Side chains at the interface of a minibinder and a peptidase S11 domain

The target is a Parcubacteria protein containing a peptidase S11 D-alanyl-D-alanine carboxypeptidase A N-terminal domain, and the starting design is a 69-residue minibinder.

Target: MILTAGFFVYLGWIFIFSQNEKIRQVSLFGPSGQAEKTAKITEKENEETFGSENIKLEAKAAYVFDVLKNQPLFELNPDVQLPLASVTKIMTALVATENLPSYILVTIPQEAILQEGDDGFLSGEQWPIADLVDAMLVSSSNDAAFSLAFEYDKNFNGNFVSLMNQRAQDLQLVQTYFLNPTGLDFSKNTAGAYGSAKDIANLLLYILKNRFSLMEATRFDEIEINQRKFKNTDYLVNDLAGFMAGKTGYSDLAGGNLAIVLDKGYGHPIIIVVLGSNFEGRFRDAKNLYEAVIARKIDL

Starting design: IQILQQILIPLAYRLEKVDVADARASSDDDDDDDDDDDDRARRQKIKKILIAQLDIVTEIIQALQDAQQ

Predicted structure:
Amino acid sequence: MILTAGFFVYLGWIFIFSQNEKIRQVSLFGPSGQAEKTAKITEKENEETFGSENIKLEAKAAYVFDVLKNQPLFELNPDVQLPLASVTKIMTALVATENLPSYILVTIPQEAILQEGDDGFLSGEQWPIADLVDAMLVSSSNDAAFSLAFEYDKNFNGNFVSLMNQRAQDLQLVQTYFLNPTGLDFSKNTAGAYGSAKDIANLLLYILKNRFSLMEATRFDEIEINQRKFKNTDYLVNDLAGFMAGKTGYSDLAGGNLAIVLDKGYGHPIIIVVLGSNFEGRFRDAKNLYEAVIARKIDL
Amino acid sequence: IQILQQILIPLAYRLEKVDVADARASSDDDDDDDDDDDDRARRQKIKKILIAQLDIVTEIIQALQDAQQ
């Protein structure tokens, strides 16, 4: 019963989430308003929000979510719609794997090779969906994202972007919509996708609970598929202990985006989303937020 | 604002179809298709119109979001 052992571990995770809701702790920061200000990134309790007062972020929006406690730890503009850039590819991966038969090979179309950001794919190559998704998420390949959507649109007579938007609606990502499968800007004024930091965290939460194998490759600095190497665009993979999964994004309209999942220890996932930073600032912002989460835990 | 976002999605879809048609027409190996200059010019005109429509709707959405602060 080896496969059923894996199923039991998954159900144990769901059960742990239920128990955390029952053991909600009330944290009273007594009459000391100053202590509450100095603990700006602690758990959200008693309706107080720890904004950016003691943590300077370069990002326009950020969201930190404690998966076991099922509550946010930090919010900055959590519902503001911002350009997603390649963070879009998280939804592309989910929709592709849900709507394409897992046994098919995706052919790289000639149209994908003419897209921006040549990733070394050749027209006519055939890739299993899972491998192409791994390449897409680790290296942020636009050709891979386009190829997955093109396969659905052409060979299943469909509309992949319509599926992306239906899936956002199904997941109640009410501040999030997609215009293409890559997140590439259409112009200097229109991004390929828009969404909120909270919505992207909720998308990651769904994947963590229901589809985590989808993003497992993103924890590695580099992966190799068919003797080809794909370098992870996420520098934090080697810098942050407990790194589980992530996706970077960058464009002129978006600035620097980052969505990551980290285990802060003993099976305790934390989701961090940063939107509208700059190229290196997305990594600084996420690192600063995570270090603040860890320091709070150590102080207990 | 959601109604305006719903207008963006079909505009983006139409633009993608034009870009796919352009990608096939500009291929170095489409040698027996003369895809005449009138067809290329028409696709470029349509593309410019679609981008302008996307940008106008995007600007309206952003202005409405800014007004809600």
């Amino acid at each position: 019963m080896i496969l059923t052992a894996g199923f039991f571990v998954y159900l144990g995770w769901i059960f742990i989430f239920s128990q955390n809701e029952k053991i909600r702790q009330v944290s009273l920061f007594g009459p000391s308003g100053q202590a509450e200000k100095t603990a700006k990134i602690t758990e959200k309790e008693n309706e107080e929000t720890f904004g950016s007062e003691n943590i300077k972020l370069e990002a326009k929006a950020a969201y930190v979510f404690d998966v076991l406690k099922n509550q946010p730890l930090f919010e900055l503009n959590p519902d503001v719609q911002l350009p997603l850039a390649s963070v879009t590819k998280i939804m592309t991966a989910l929709v592709a794997t849900e709507n394409l038969p897992s046994y098919i090979l995706v052919t790289i179309p000639q149209e994908a090779i003419l897209q921006e950001g040549d990733d070394g794919f050749l027209s006519g190559e055939q890739w299993p969906i899972a491998d192409l998704v791994d390449a897409m998420l680790v290296s942020s390949s636009n050709d891979a994202a386009f190829s997955l959507a093109f396969e659905y649109d052409k060979n299943f007579n469909g509309n992949f972007v319509s599926l992306m938007n239906q899936r956002a609606q199904d997941l109640q990502l009410v501040q999030t919509y997609f215009l293409n499968p890559t997140g590439l800007d259409f112009s200097k004024n229109t991004a390929g996708a828009y969404g909120s930091a909270k919505d992207i965290a909720n998308l990651l939460l769904y994947i963590l609970k229901n589809r985590f194998s989808l993003m497992e490759a993103t924890r590695f600095d580099e992966i190799e598929i068919n003797q080809r190497k794909f370098k992870n665009t996420d520098y934090l993979v080697n810098d942050l202990a407990g790194f589980m999964a992530g996706k970077t994004g960058y464009s002129d309209l978006a600035g620097g985006n980052l969505a990551i999942v980290l285990d802060k220890g003993y099976g305790h996932p934390i989701i961090i989303v940063v939107l509208g930073s700059n190229f290196e600032g997305r990594f600084r912002d996420a690192k600063n937020l995570y270090e603040a989460v860890i320091a709070r835990k150590i102080d207990l | 604002i959601q109604i305006l976002q719903q207008i963006l999605i079909p505009l983006a879809y139409r633009l993608e179809k034009v870009d796919v048609a352009d990608a096939r027409a500009s291929s170095d190996d489409d040698d027996d298709d003369d895809d005449d200059d009138d067809d290329r010019a028409r696709r470029q005109k349509i593309k410019k119109i679609l981008i302008a429509q996307l940008d106008i709707v995007t600007e309206i959405i952003q202005a409405l979001q800014d007004a809600q602060q």

All structures and outcomes here are computed, and no experiment backs them.

The binder rests on two helices. From helix 1, Leu8, Ile9, Ala12 and Leu15 cover the target's loop residues Tyr177, Leu179 and Phe186, while Gln5 hydrogen bonds to target Gln81. Farther along, binder Arg24 forms a salt bridge with Glu111, on a target helix. From helix 2, Leu54 lies against target Phe186 and Thr190, and Asp55, Thr58 and Gln65 supply hydrogen bonds. Each candidate is made from the best design so far, the incumbent, and compared with it.

1. The candidate with I9F, R24L, Q62D and Q65I is predicted to be a worse binder than the incumbent. The pose shifts, and Phe9 reaches beyond target Leu179 to Asn165 and Tyr177. However, Leu24 cannot keep the salt bridge to Glu111, and binder positions 65 and 5 both lose their hydrogen bonds to Gln81. The polar losses may outweigh the added packing.

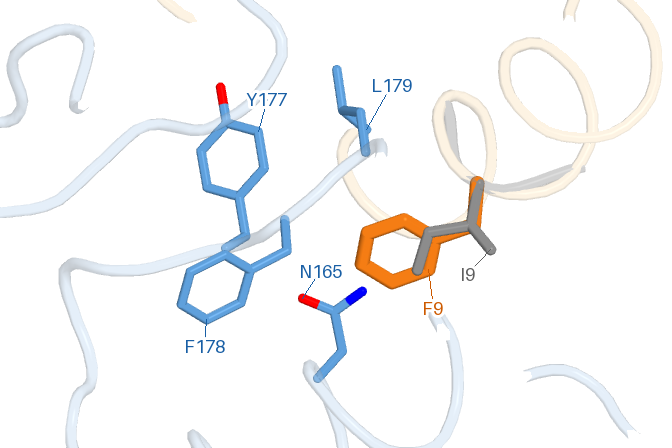
I9F near target Asn165, Tyr177, Phe178 and Leu179, with the old side chain gray, the new one orange and target residues blue. Each close-up shows one of several predicted models, with close polar atoms joined by dashes; the text follows the consensus of the predictions, so the two can differ.

2. Combining D29Y and D55Q badly hurts predicted binding, and no reliable pose emerges. Binder Asp29 sits in a loop without a stable target contact, whereas Asp55 hydrogen bonds to target Ser187 and Thr190. D55Q is the likelier cause, since glutamine is longer and lacks the charge that makes aspartate a strong acceptor.

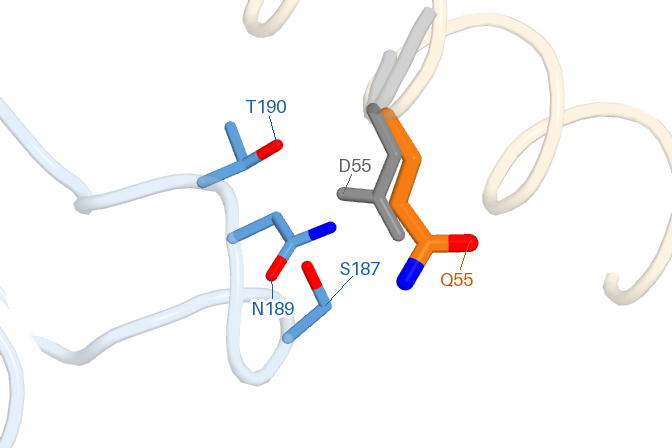
D55Q beside target Ser187, Asn189 and Thr190.

3. Together, L54F, I61V and Q62S push predicted binding sharply downward, leaving the binder's placement uncertain. In the incumbent, Ile61 and Gln62 only graze the target, but Leu54 fits against its Phe186 and Thr190. A rigid aromatic ring may suit that space poorly.

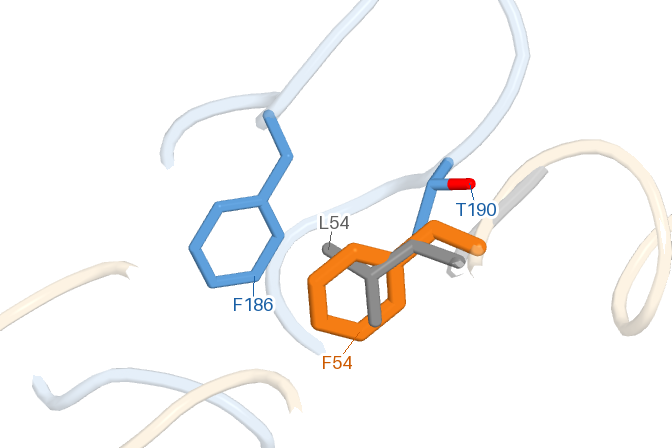
L54F beside target Phe186 and Thr190.

4. With E16M, S27A and A67L, the candidate is expected to bind about as well as the incumbent, which stays. Met16 reaches target Asn180 and Phe186, where glutamate had no lasting contact. Ala27 lacks the hydroxyl that bonded to target Gln110, and Leu67 remains off the interface. Gain and loss may cancel.

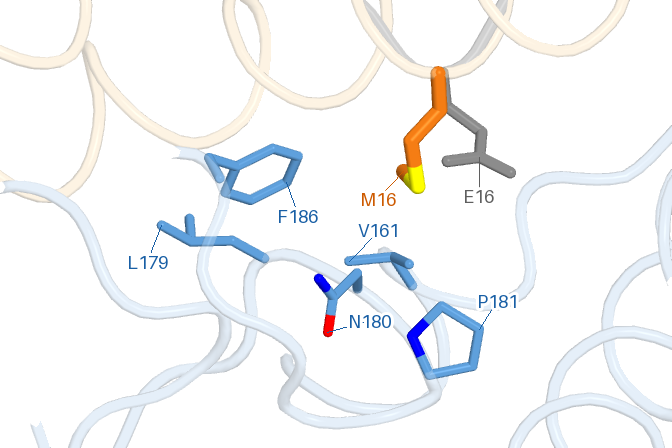
E16M among target Val161, Leu179, Asn180, Pro181 and Phe186.

5. The E16T and D66A pair helps predicted binding, and this candidate becomes the incumbent. Thr16 just brushes target Phe186, Ala66 makes no stable contact, and binder Ser27 gains packing against Gln110. These small changes hardly explain the result. Shedding negative charge from a very acidic binder might contribute.

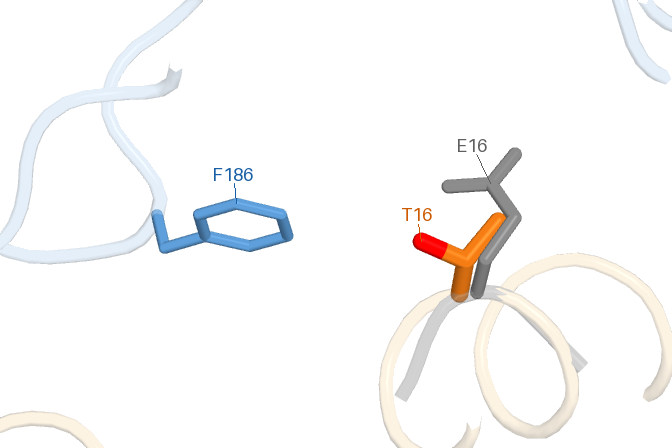
E16T near target Phe186.

6. R14E with D19K moves predicted binding essentially nowhere, so neither is adopted here. The pose shifts, but position 14 still has no regular partner on the target, and Lys19 only skims Phe186. Opposite charge reversals at the margin seem tolerable, perhaps because the net charge is unchanged.

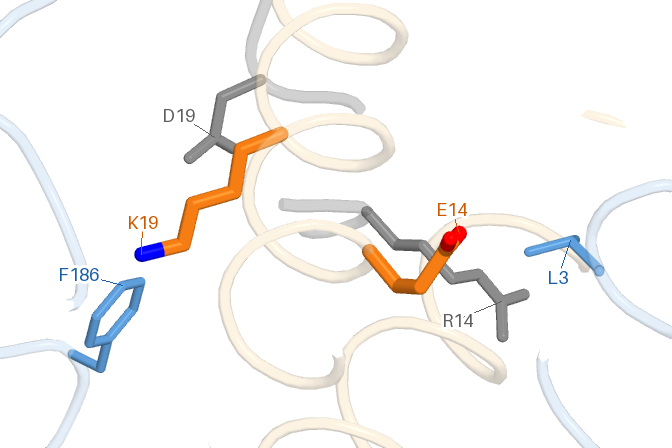
D19K and R14E with target Leu3 and Phe186.

7. The candidate carrying L15F, V20I, L54E and L64I is predicted to bind far worse than the incumbent, and it has no dependable pose. Binder Leu15 and Leu54 both contact target Phe186, while Val20 is marginal and Leu64 is off the interface. L54E is a natural suspect, because burying a carboxylate beside a nonpolar ring is costly, but it is not tested alone.

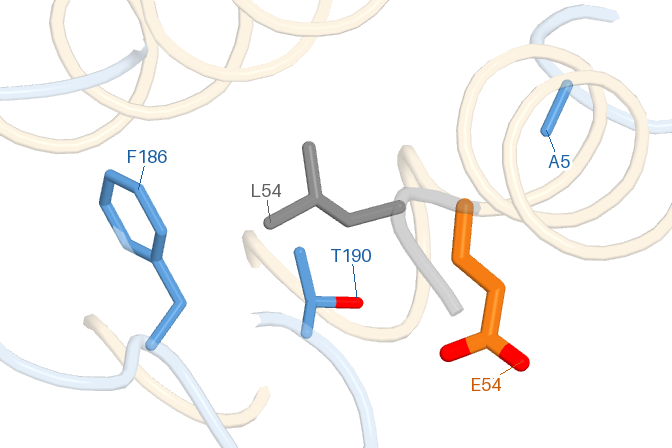
L54E with target Ala5, Phe186 and Thr190.

8. The set R14E, V20I, S27A and Q53L improves predicted binding and is carried forward. Binder Val20 only grazed target Glu111 and Phe146, whereas Ile20, one carbon larger, packs against Phe146 and Phe150. Ala27 keeps contact with Gln110, and Glu14 and Leu53 have no stable target partners. Better coverage of the aromatic patch is a plausible explanation, although the credit belongs to the set.

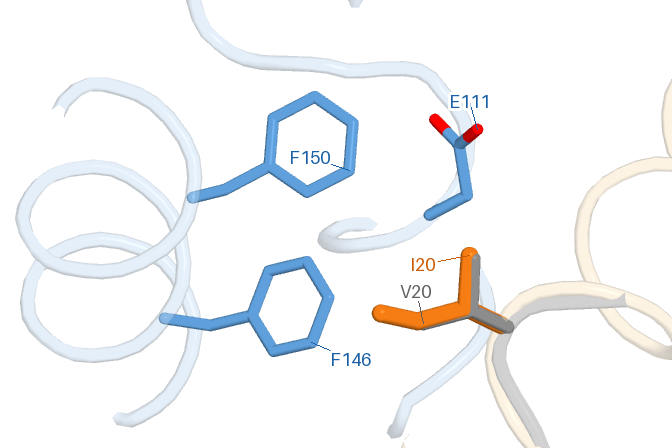
V20I beside target Glu111, Phe146 and Phe150.

9. A12M and Y13T drive predicted binding far downward, and no trustworthy pose is found. In the incumbent, Ala12 nestles against target Leu179 and Phe186, and Tyr13 rests on Asn159. Methionine may crowd a close approach, while threonine offers less reach and favors a helix less. Either could matter.

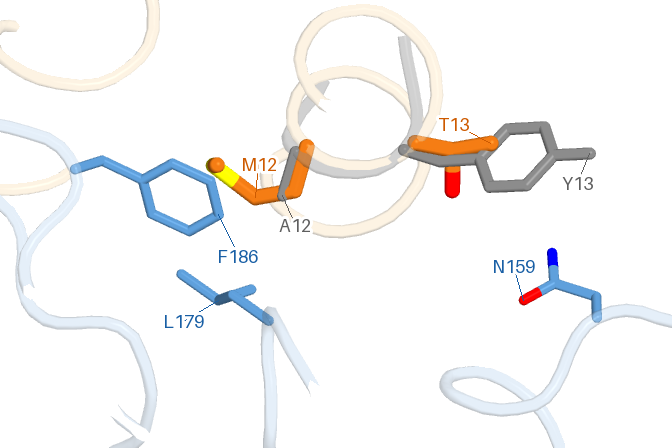
A12M and Y13T with target Asn159, Leu179 and Phe186.

10. With A12L and R24T, the candidate is again a far worse predicted binder than the incumbent, with its placement unresolved. Leucine adds branched bulk where alanine meets target Leu179 and Phe186, and threonine cannot form the salt bridge to Glu111. Crowding and the lost charge pair cannot be separated here.

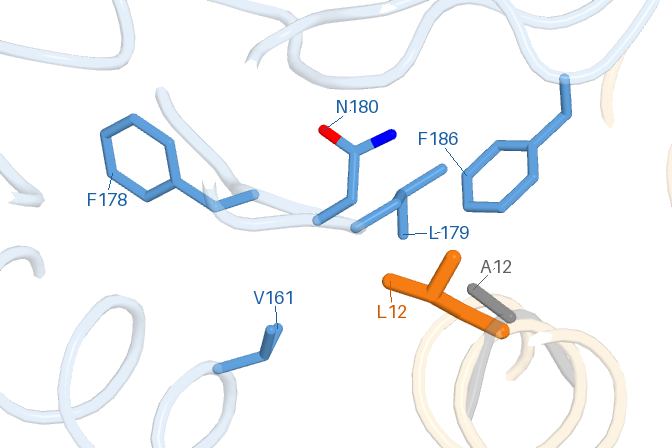
A12L among target Val161, Phe178, Leu179, Asn180 and Phe186.

11. The combination L8Q, R24W, A27T and I51A is roughly neutral for predicted binding, and the incumbent stays. Gln8 keeps leucine's packing on target Tyr177 and Leu179 and adds a hydrogen bond to Tyr177, while Thr27 bonds to Gln110. Trp24 lies against Glu111 without a salt bridge, Ala51 gives up a faint contact, and binder Ile20 loses target Phe150. The new bonds may offset the losses, so the salt bridge appears dispensable in this setting.

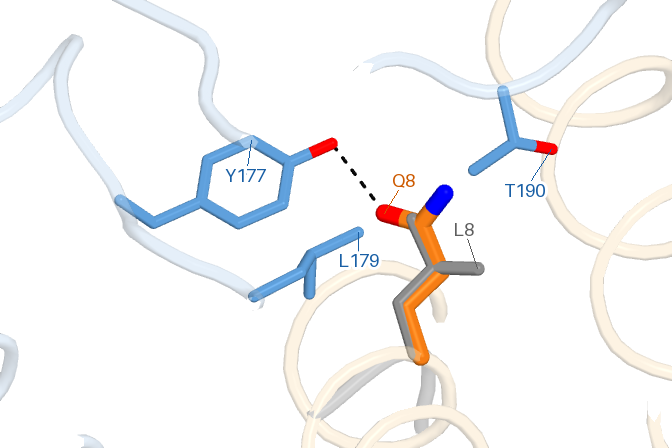
L8Q near target Tyr177, Leu179 and Thr190.

12. Q5E, D19K, K48D and E59G leave predicted binding about where it is and are not kept. Like glutamine, Glu5 hydrogen bonds to target Gln81 and packs on Tyr177, presumably because it has a similar shape and can also accept a hydrogen bond. Lys19 again skims Phe186, and binder positions 48 and 59 remain outside the interface.

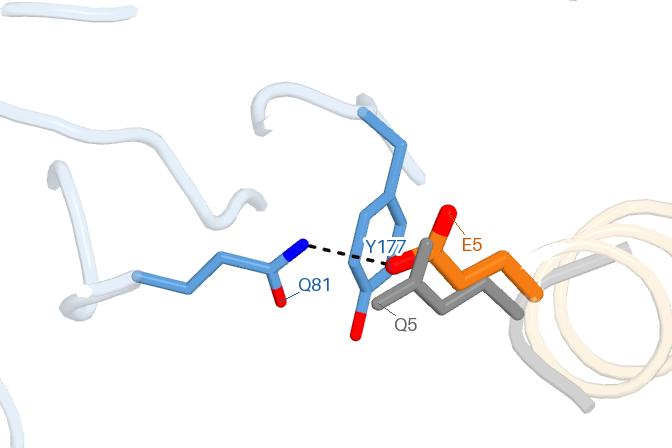
Q5E beside target Gln81 and Tyr177.

13. The candidate with L8Q, K17Q and I60M is predicted to bind better than the incumbent and replaces it. Gln8 again adds a hydrogen bond to target Tyr177 while still packing there and on Leu179. The pose shifts, and binder Ile9 loses a contact with target Asn165. Gln17 and Met60 make no stable target contacts, so the new bond is the most visible explanation, though indirect effects remain possible.

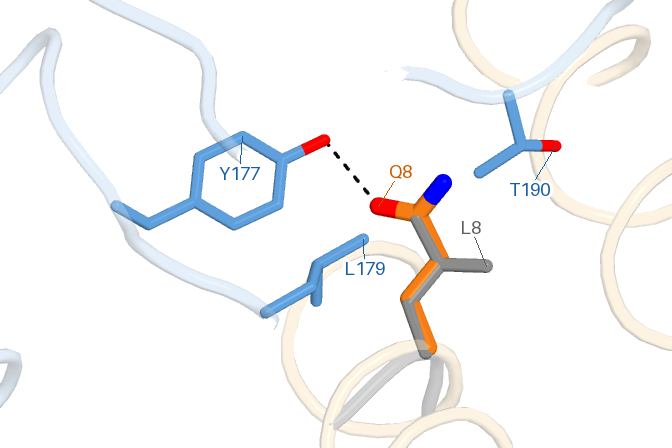
L8Q with target Tyr177, Leu179 and Thr190.

14. L54H with L64A severely hurts predicted binding, and the model cannot place the binder reliably. Histidine puts a polar ring where leucine meets target Phe186 and Thr190, the third replacement at this position to accompany an unresolved pose. Binder Leu64 has no stable target contact, although shortening it could loosen the binder's own fold.

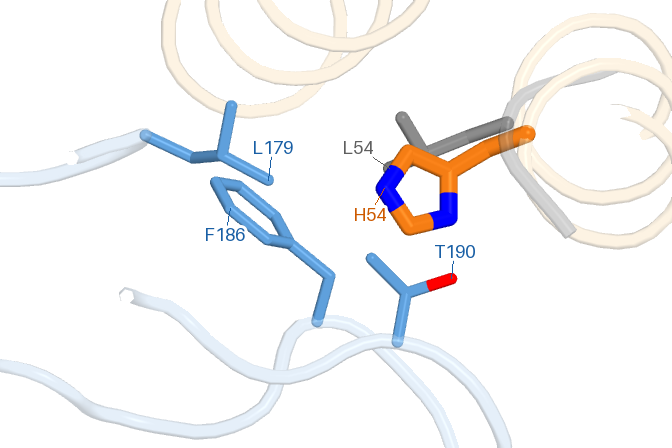
L54H near target Leu179, Phe186 and Thr190.

15. I7M, A12M, L15F and L54V push predicted binding downward. Met12, Phe15 and Val54 keep their predecessors' target partners, and Met7 newly touches target Val9. Yet the pose shifts, binder Gln8 loses both its bond and its packing with Tyr177, and Ile9 leaves Leu179. A larger residue at position 12 can therefore be accommodated, but perhaps only by displacing the helix.

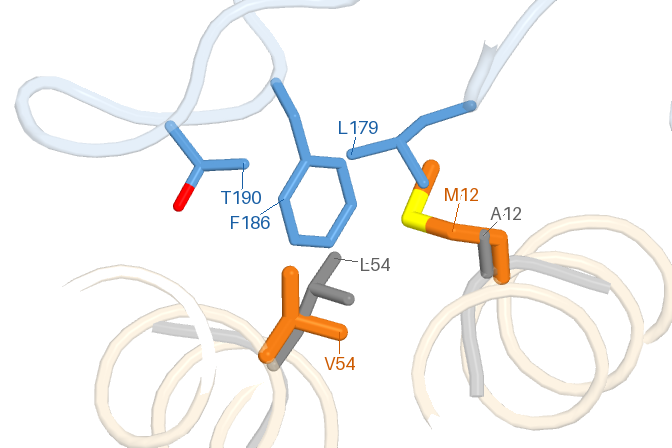
A12M and L54V with target Leu179, Phe186 and Thr190.

16. The candidate with Q5H and A23R is predicted to be a far worse binder than the incumbent. It adopts a different pose, in which His5 abandons target Gln81 and Tyr177 to bond with the backbone of Val174 and Thr176. Arg23 trades alanine's packing on Glu111 and Leu114 for contact with Phe146 and a salt bridge to Asp153. These new interactions apparently cannot make up for the original fit.

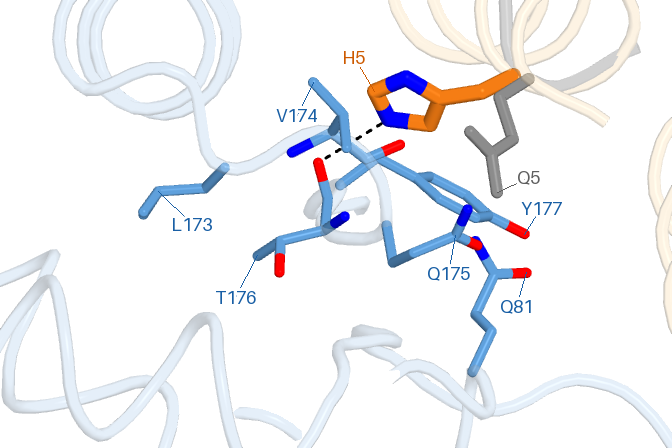
Q5H with target Gln81, Leu173, Val174, Gln175, Thr176 and Tyr177.

The best design overall is candidate 13, which carries L8Q, R14E, E16T, K17Q, V20I, S27A, Q53L, I60M and D66A. Its interface is modelled with confidence, and it is predicted to bind far better than the starting design.

Final design: IQILQQIQIPLAYELTQVDIADARASADDDDDDDDDDDDRARRQKIKKILIALLDIVTEMIQALQAAQQ

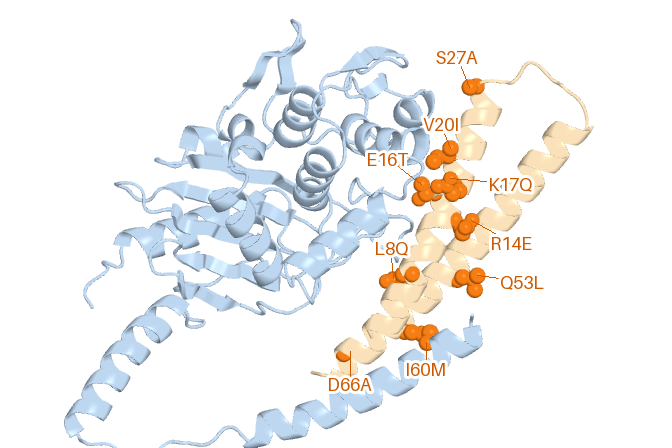
The final complex, with the target pale blue, the binder pale orange and side chains that differ from the start as orange spheres.

For this target, the predictions favor closely fitted nonpolar side chains over its Leu179 and Phe186. On the binder, that means Ile9, a small Ala12, Leu15 and Leu54, with Tyr13 resting on target Asn159 nearby. At the target's helical patch, they favor Ile20 against Phe146 and Phe150, and a compact Ala23 against Glu111 and Leu114. Binder Arg24 pairs with Glu111, although tryptophan is tolerated there alongside other mutations.

Around this packing, the predictions favor hydrogen-bonding side chains. Binder position 5 takes glutamine or glutamate and, with Gln65, engages target Gln81. Gln8 both packs and bonds at Tyr177, and Asp55 and Thr58 hold the target loop bearing Ser187, Asn189 and Thr190.

The models argue against enlarging Ala12, putting rings or charge at position 54, replacing Asp55 with glutamine, giving up the bonds to Gln81, and pairing histidine at 5 with arginine at 23. These cautions are inferences, because every candidate combines several mutations.